The target was Mini-ribonuclease 3.

Target sequence: MEQNQAPLCDRGQIQMLAYAYMGDALYDAFVRDRLIRRHPGETAHQLHLRAVRVVRCGAQAKTALGILDSLTPQERDIFRRGRNAKSPTVPKNADVGEYRLATGFEALLGYLHLHGNGERLQEILALCEAQGWEDE

Starting nanobody, numbered sequentially along the chain: EVQLQASGGGLVQAGGSLRLSCAASRSILSFPRNGWYRQAPGKQRELVASIFKDGQTPYPDSVKGRFAISRDNAENTVYLQMNSLKPEDTAVYYCNTVSKFLRIFWGQGTQVTVSS

Computed backbone of the complex, before any changes:
Amino acid sequence: MEQNQAPLCDRGQIQMLAYAYMGDALYDAFVRDRLIRRHPGETAHQLHLRAVRVVRCGAQAKTALGILDSLTPQERDIFRRGRNAKSPTVPKNADVGEYRLATGFEALLGYLHLHGNGERLQEILALCEAQGWEDE
Amino acid sequence: EVQLQASGGGLVQAGGSLRLSCAASRSILSFPRNGWYRQAPGKQRELVASIFKDGQTPYPDSVKGRFAISRDNAENTVYLQMNSLKPEDTAVYYCNTVSKFLRIFWGQGTQVTVSS
Repeated sequence: MEQNQAPLCDRGQIQMLAYAYMGDALYDAFVRDRLIRRHPGETAHQLHLRAVRVVRCGAQAKTALGILDSLTPQERDIFRRGRNAKSPTVPKNADVGEYRLATGFEALLGYLHLHGNGERLQEILALCEAQGWEDE
Repeated sequence: EVQLQASGGGLVQAGGSLRLSCAASRSILSFPRNGWYRQAPGKQRELVASIFKDGQTPYPDSVKGRFAISRDNAENTVYLQMNSLKPEDTAVYYCNTVSKFLRIFWGQGTQVTVSS
């Protein structure tokens, strides 16, 4: 398997939602990894209940606001563009503002991953964990 | 533009308490998030408390159960109540706020020194 992957071209709004698609998976995996390590005796069901509280869009929105001051200007721009990307699939009962913030957050994570900035991605994920999660 | 003024720092013995204040030059009631940070000599600035518009207040493990962030909307002030202080809590403490347009405003620091 090749270790070096070419970055994706930026193609406007559609690419921002694709970054968010990737970021959703990245964050979910990170949260599961951390919760398993923090709670080694819990069942998968107990871990799932904790994870849902951390990865739901309202919680992601707060996480994004909490780390915003640690982002570079480029990263803030990517976050804002992801937030502003129009999605035709906003859940019916979702807070639109929170959903958009969560989308921007996921787009930033996906962008960093797909553009080969894995070290920075890990730094940002560590900041997300360090500020505290509502997993209890 | 929002101006923030942090105050209430000082010298306190280990086990003691202090309350820091972050006064805003205008209403921050509708702002989605306010935060407190600290920076010890030779270390990176770290988050110690957040308060969100809906009233939620997450804390990192290092201060959870000892620190409490709160907000007085009538005074446009955010507080940090610090209890059971340890020498490791010695740092310059800063506050910030994030506006609804995602702009970040920082206050000047206030020194907290915890002696054994």

All structures and binding changes described here were predicted by a computational model, not observed.

## Design 1: positions 33 and 52

Arg33Tyr + Phe52Tyr greatly weakened predicted binding. In the starting binder, Arg33 in CDR1 lay against target Leu65 and Gly66 and formed a salt bridge with Asp69, while Phe52 in CDR2 rested on target Lys62 and Leu65. The mutant could not be placed reliably on the target. Either the lost charge or the added hydroxyl at position 52 may have been responsible.

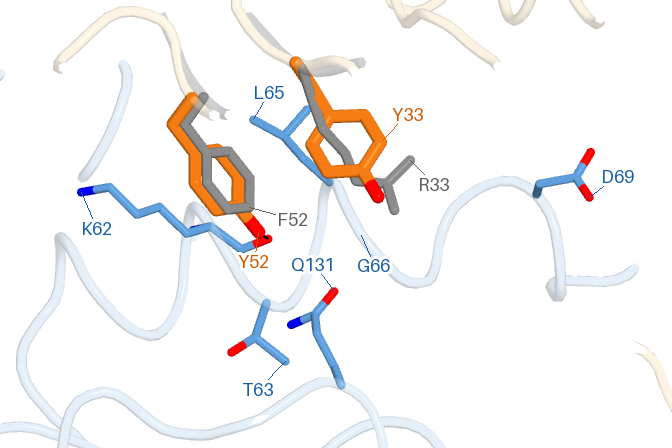
Arg33Tyr + Phe52Tyr near target Lys62, Leu65, Gly66 and Asp69, with old side chains gray, new ones orange and target residues blue. Here and below, any dashes link polar atoms that lie close in one sampled model; a bond that most other predictions lack is treated as absent in the text.

## Design 2: position 56

After Gln56Ser, modelled binding moved upward. This CDR2 glutamine had hydrogen-bonded to target Lys62 and packed against both Lys62 and Glu134. Serine kept only the hydrogen bond, suggesting that a short polar side chain was enough here. This design became the parent sequence, the best so far and the base for further mutations.

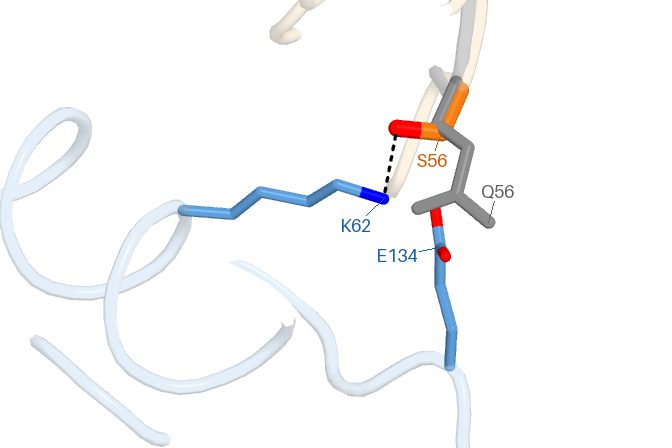
Gln56Ser beside target Lys62 and Glu134.

## Design 3: position 96

Asn96Met made the nanobody bind worse in the prediction. Asn96 in CDR3 had hydrogen-bonded to target Asp69, whereas methionine found no stable partner. Binder Leu102 and Trp106 also lost their packing on target Leu68 and Asp69, respectively. Binder Arg33 gained a salt bridge to Asp69 and hydrogen bonds to the target backbone, apparently too little to compensate.

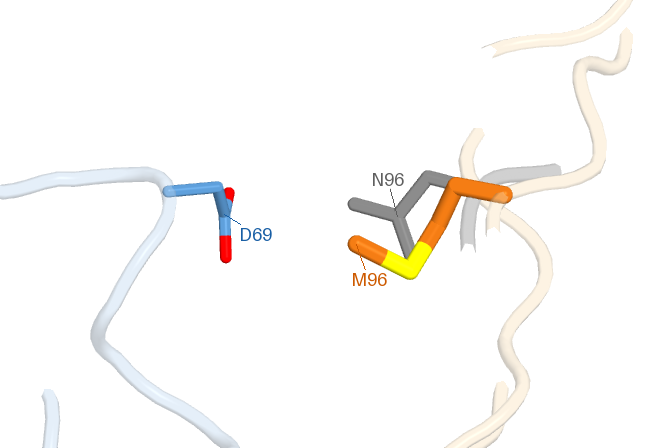
Asn96Met beside target Asp69.

## Design 4: positions 52 and 58

Swapping in Phe52Arg + Pro58Tyr left a far weaker predicted binder. Phe52 had covered target Lys62 and Leu65, and Pro58 in CDR2 had touched target Gly132. No dependable complex emerged. Arginine may have been repelled by Lys62, but its effect could not be separated from the tyrosine's.

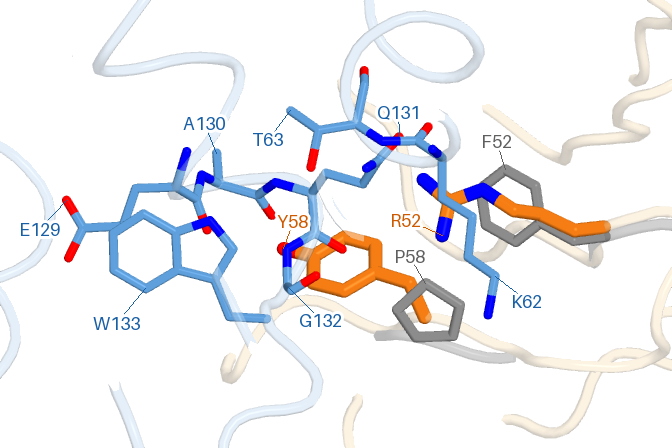
Phe52Arg + Pro58Tyr overlaid on the parent pose, near target Lys62, Gln131 and Gly132.

## Design 5: positions 33 and 57

Arg33Asp + Thr57Leu sharply weakened computed binding. Arg33 had packed against target Leu65 and Gly66, while Thr57 in CDR2 only grazed target Glu134. The mutant's placement was uncertain. One possible cause was the new negative charge near target Asp69.

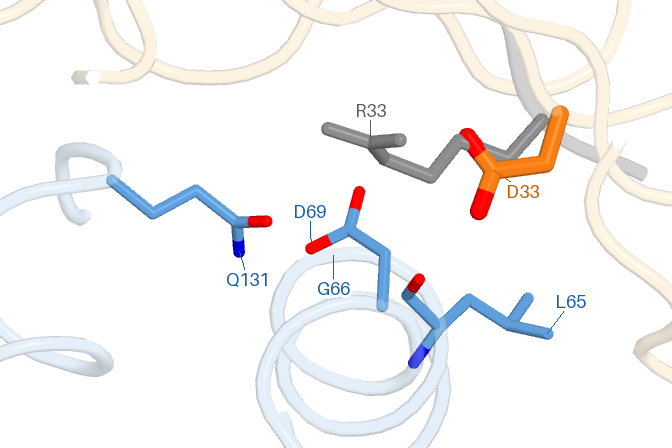
Arg33Asp overlaid on the parent pose, near target Leu65, Gly66 and Asp69.

## Design 6: positions 32 and 96

With Pro32Ser + Asn96His, modelled binding fell far below that of the parent sequence. Pro32 in CDR1 had rested on target Leu65, and Asn96 had bonded to target Asp69. No reliable structure showed what replaced these contacts, though the bulkier histidine may have fitted poorly beside Asp69.

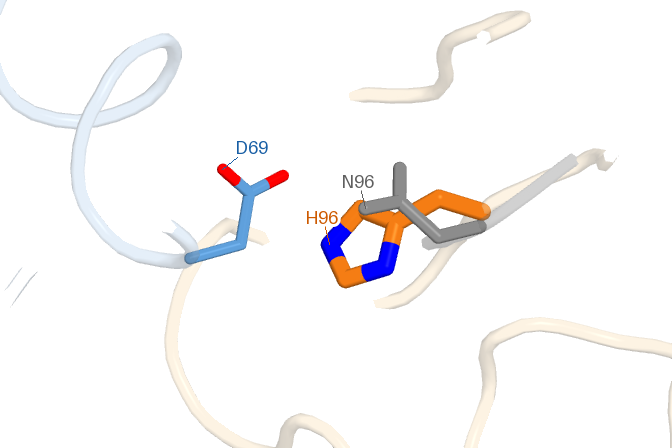
Asn96His overlaid on the parent pose, beside target Asp69.

## Design 7: positions 32 and 58

Pro32Thr + Pro58Arg made the nanobody bind better, according to the model. Threonine preserved the packing on target Leu65. Where Pro58 had simply touched target Gly132, arginine lay along target Lys62 and hydrogen-bonded to Thr63, Gln131 and the backbone of Ala59. Its reach and multiple donors plausibly explained the gain, although neither mutation was tested alone. Both entered the parent sequence.

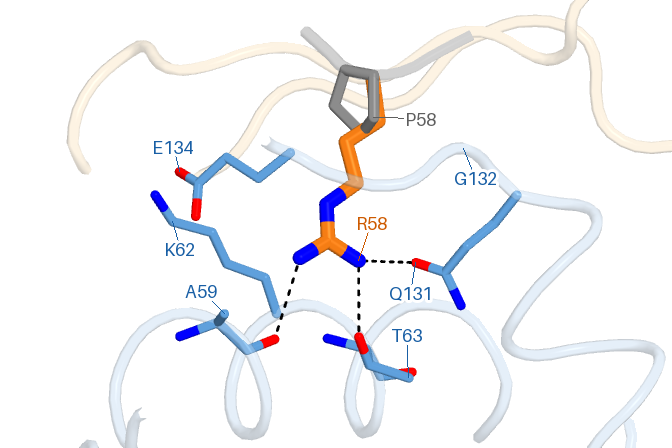
Pro58Arg among target Ala59, Lys62, Thr63, Gln131 and Gly132.

## Design 8: positions 54 and 102

Introducing Asp54Pro + Leu102Phe produced a much weaker predicted binder. Asp54 in CDR2 had formed a salt bridge with target Lys62, and Leu102 in CDR3 had nestled against target Leu68, Phe79 and Arg83. The mutant had no trustworthy binding orientation. Proline removed a charge and may have distorted its loop, while phenylalanine may have been too large.

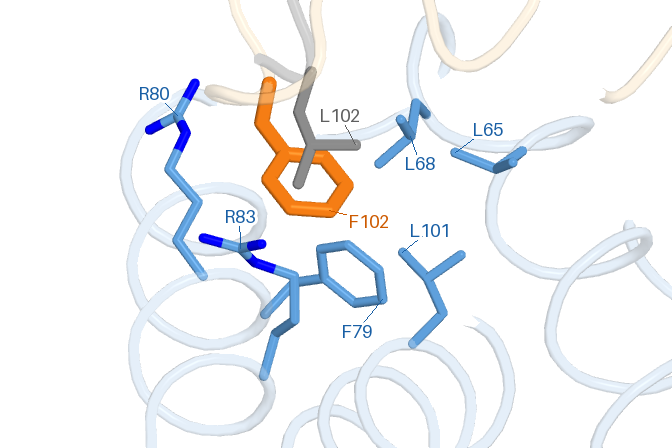
Leu102Phe near target Leu68, Phe79, Arg83 and Leu101.

## Design 9: position 56

Ser56Asp had essentially no effect on predicted binding. Aspartate replaced serine's hydrogen bond to target Lys62 with a salt bridge and packing, but binder Arg58 lost its hydrogen bond to target Gln131. The changes may have cancelled, and the parent sequence kept serine.

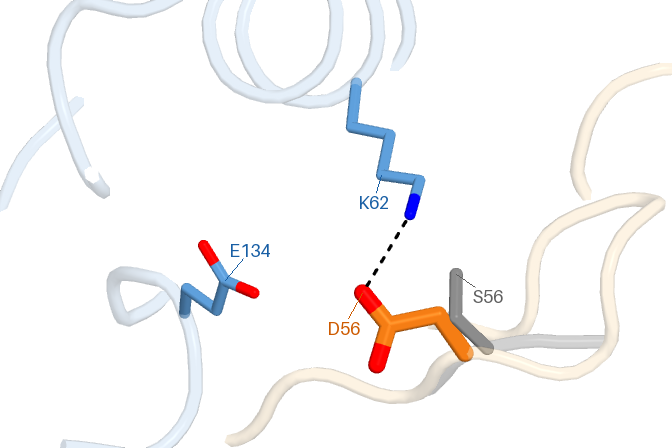
Ser56Asp beside target Lys62 and Glu134.

## Design 10: position 52

After Phe52Gln, modelled binding dropped steeply. The aromatic ring had packed against target Lys62 and Leu65, and without it no convincing complex formed. This single mutation isolated Phe52, suggesting that the leucine and the lysine's hydrocarbon stem needed a nonpolar partner.

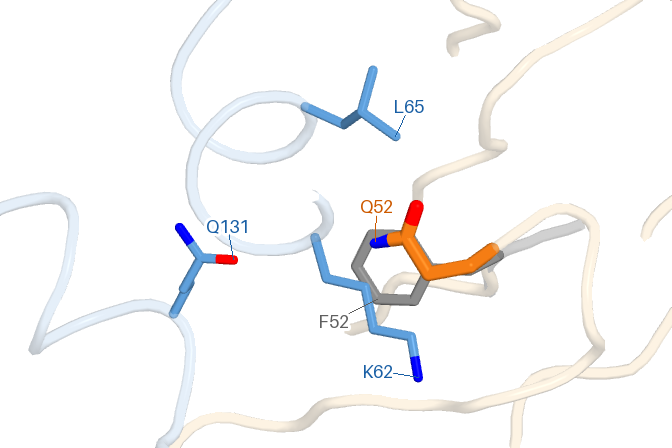
Phe52Gln overlaid on the parent pose, near target Lys62, Leu65 and Gln131.

## Design 11: positions 52 and 58

Phe52Arg + Arg58His made the nanobody bind far worse in the model. It removed both the ring on target Lys62 and Leu65 and the arginine that reached target Ala59, Thr63 and Gln131. The new contacts could not be established, but the result matched every earlier replacement of Phe52.

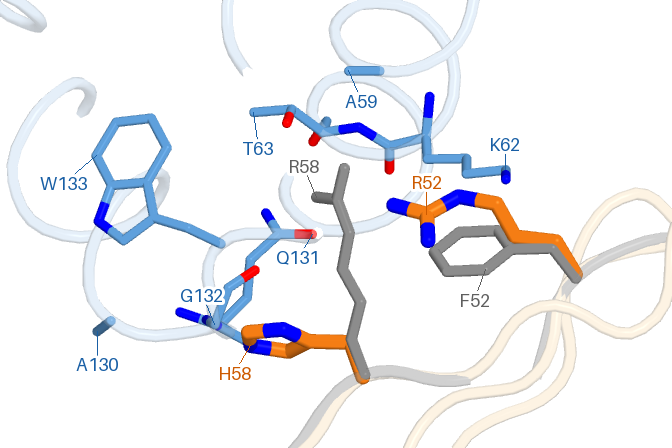
Phe52Arg + Arg58His overlaid on the parent pose, near target Ala59, Lys62, Thr63 and Gln131.

## Design 12: position 34

Swapping in Asn34Thr gave a stronger predicted binder. Neither residue at this CDR1 position touched the target consistently, so the contacts did not explain the gain. Threonine joined the parent sequence.

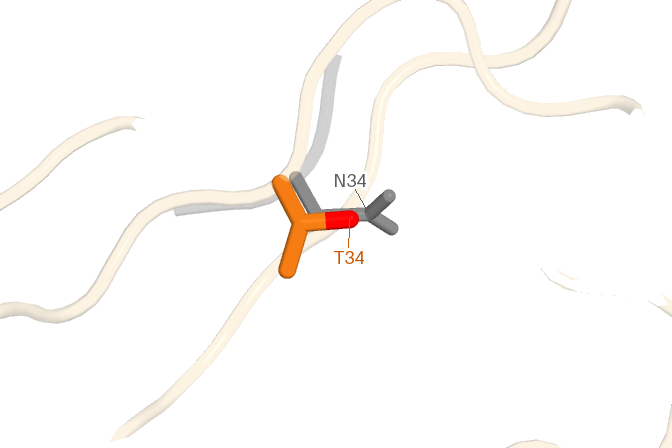
Asn34Thr, with no target residue close enough to draw.

## Design 13: position 98

Val98Ile left computed binding about the same. Valine in CDR3 had just brushed target Leu65 and Leu68, and the larger isoleucine packed against both. The extra hydrophobic contact brought no clear benefit, and valine stayed.

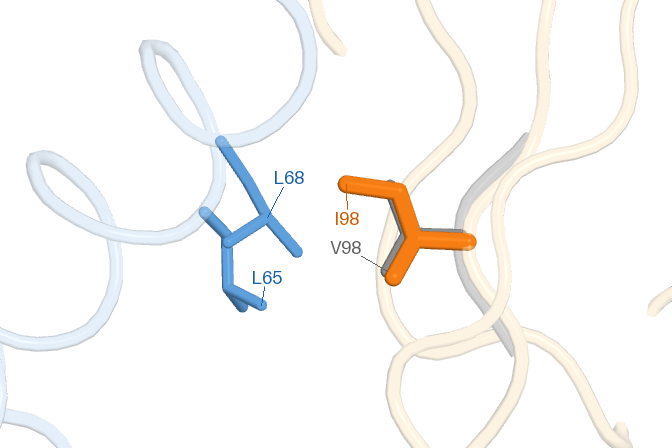
Val98Ile beside target Leu65 and Leu68.

## Design 14: positions 32 and 59

With Thr32Asp + Tyr59Arg, modelled binding rose above that of the parent sequence. Asp32 still rested on target Leu65. Tyr59 in CDR2 had skimmed target Gln131 and Gly132, whereas arginine engaged target Glu136 through a salt bridge and a backbone hydrogen bond. Binder Thr57 gained a backbone-to-backbone hydrogen bond with Glu136, and binder Ser56 packed against target Asp135.

This hold on the target's acidic tail probably outweighed the costs: binder Asp54 now sat near the like-charged Asp135, Arg58 lost its bond to target Gln131, and Leu102 lost contact with target Leu101. Neither mutation was isolated, and both were carried forward.

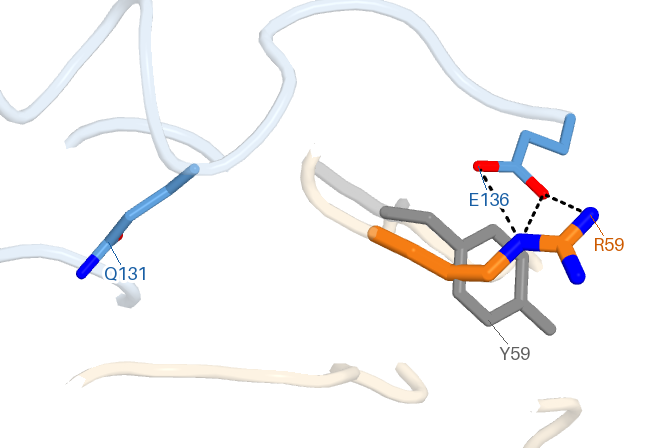
Tyr59Arg near target Gln131 and Glu136.

## Design 15: positions 100 and 103

Lys100Pro + Arg103Glu made little difference to predicted binding. Lys100 in CDR3 had scarcely touched target Arg83, and proline formed a backbone hydrogen bond to it. Binder Arg58 gained a bond to the backbone of target Gly132, while position 103 had no lasting contact before or after. Neither mutation was kept.

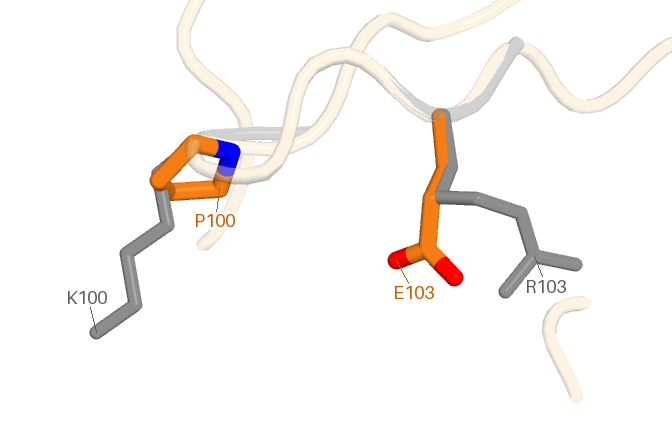
Lys100Pro + Arg103Glu, with no target residues drawn.

## Design 16: positions 56 and 96

Introducing Ser56Gly + Asn96Ile left a far weaker binder in the model. Glycine gave up serine's hydrogen bond to target Lys62 and most of its contact with Asp135. Isoleucine touched target Asp69 but could not replace asparagine's hydrogen bond, and binder Arg59 lost its backbone bond to target Glu136. These losses apparently outweighed new bonds from binder Arg33 to target Leu65 and Asp69, and from binder Lys100 to target Arg83.

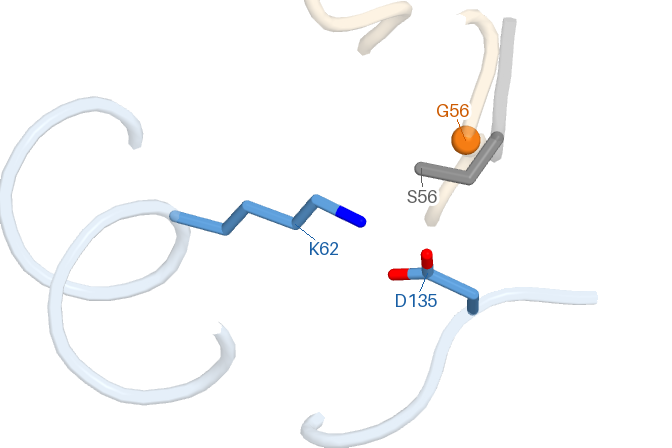
Ser56Gly beside target Lys62 and Asp135.

## What the predictions favored

Design 14 was the best overall, with far better predicted binding than the start and a confidently modelled interface. It carried Pro32Asp + Asn34Thr + Gln56Ser + Pro58Arg + Tyr59Arg.

Final sequence: EVQLQASGGGLVQAGGSLRLSCAASRSILSFDRTGWYRQAPGKQRELVASIFKDGSTRRPDSVKGRFAISRDNAENTVYLQMNSLKPEDTAVYYCNTVSKFLRIFWGQGTQVTVSS

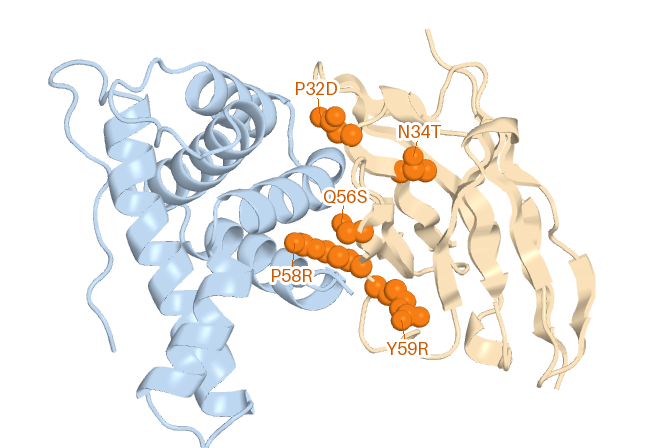
The final complex, with the target pale blue, the binder pale orange and side chains that differ from the start as orange spheres.

The predictions favored nonpolar packing on the target's helices, surrounded by polar contacts. Single mutations gave the clearest evidence: phenylalanine at binder position 52 against target Lys62 and Leu65, asparagine at 96 bonding to target Asp69, and a short polar residue at 56 facing Lys62. Threonine at 34 helped without a steady contact.

Paired mutations supported arginines at binder positions 58 and 59, which in the final complex formed salt bridges with target Asp135 and Glu136, respectively. They also argued, less firmly, for keeping binder Arg33 on target Leu65 and Gly66, Asp54 beside target Lys62, and Leu102 against target Leu68 and Phe79. Binder positions 32, 98, 100 and 103 tolerated some change. The changes to avoid were replacing Phe52 with a polar or charged residue and trading the Asn96 hydrogen bond for hydrophobic bulk.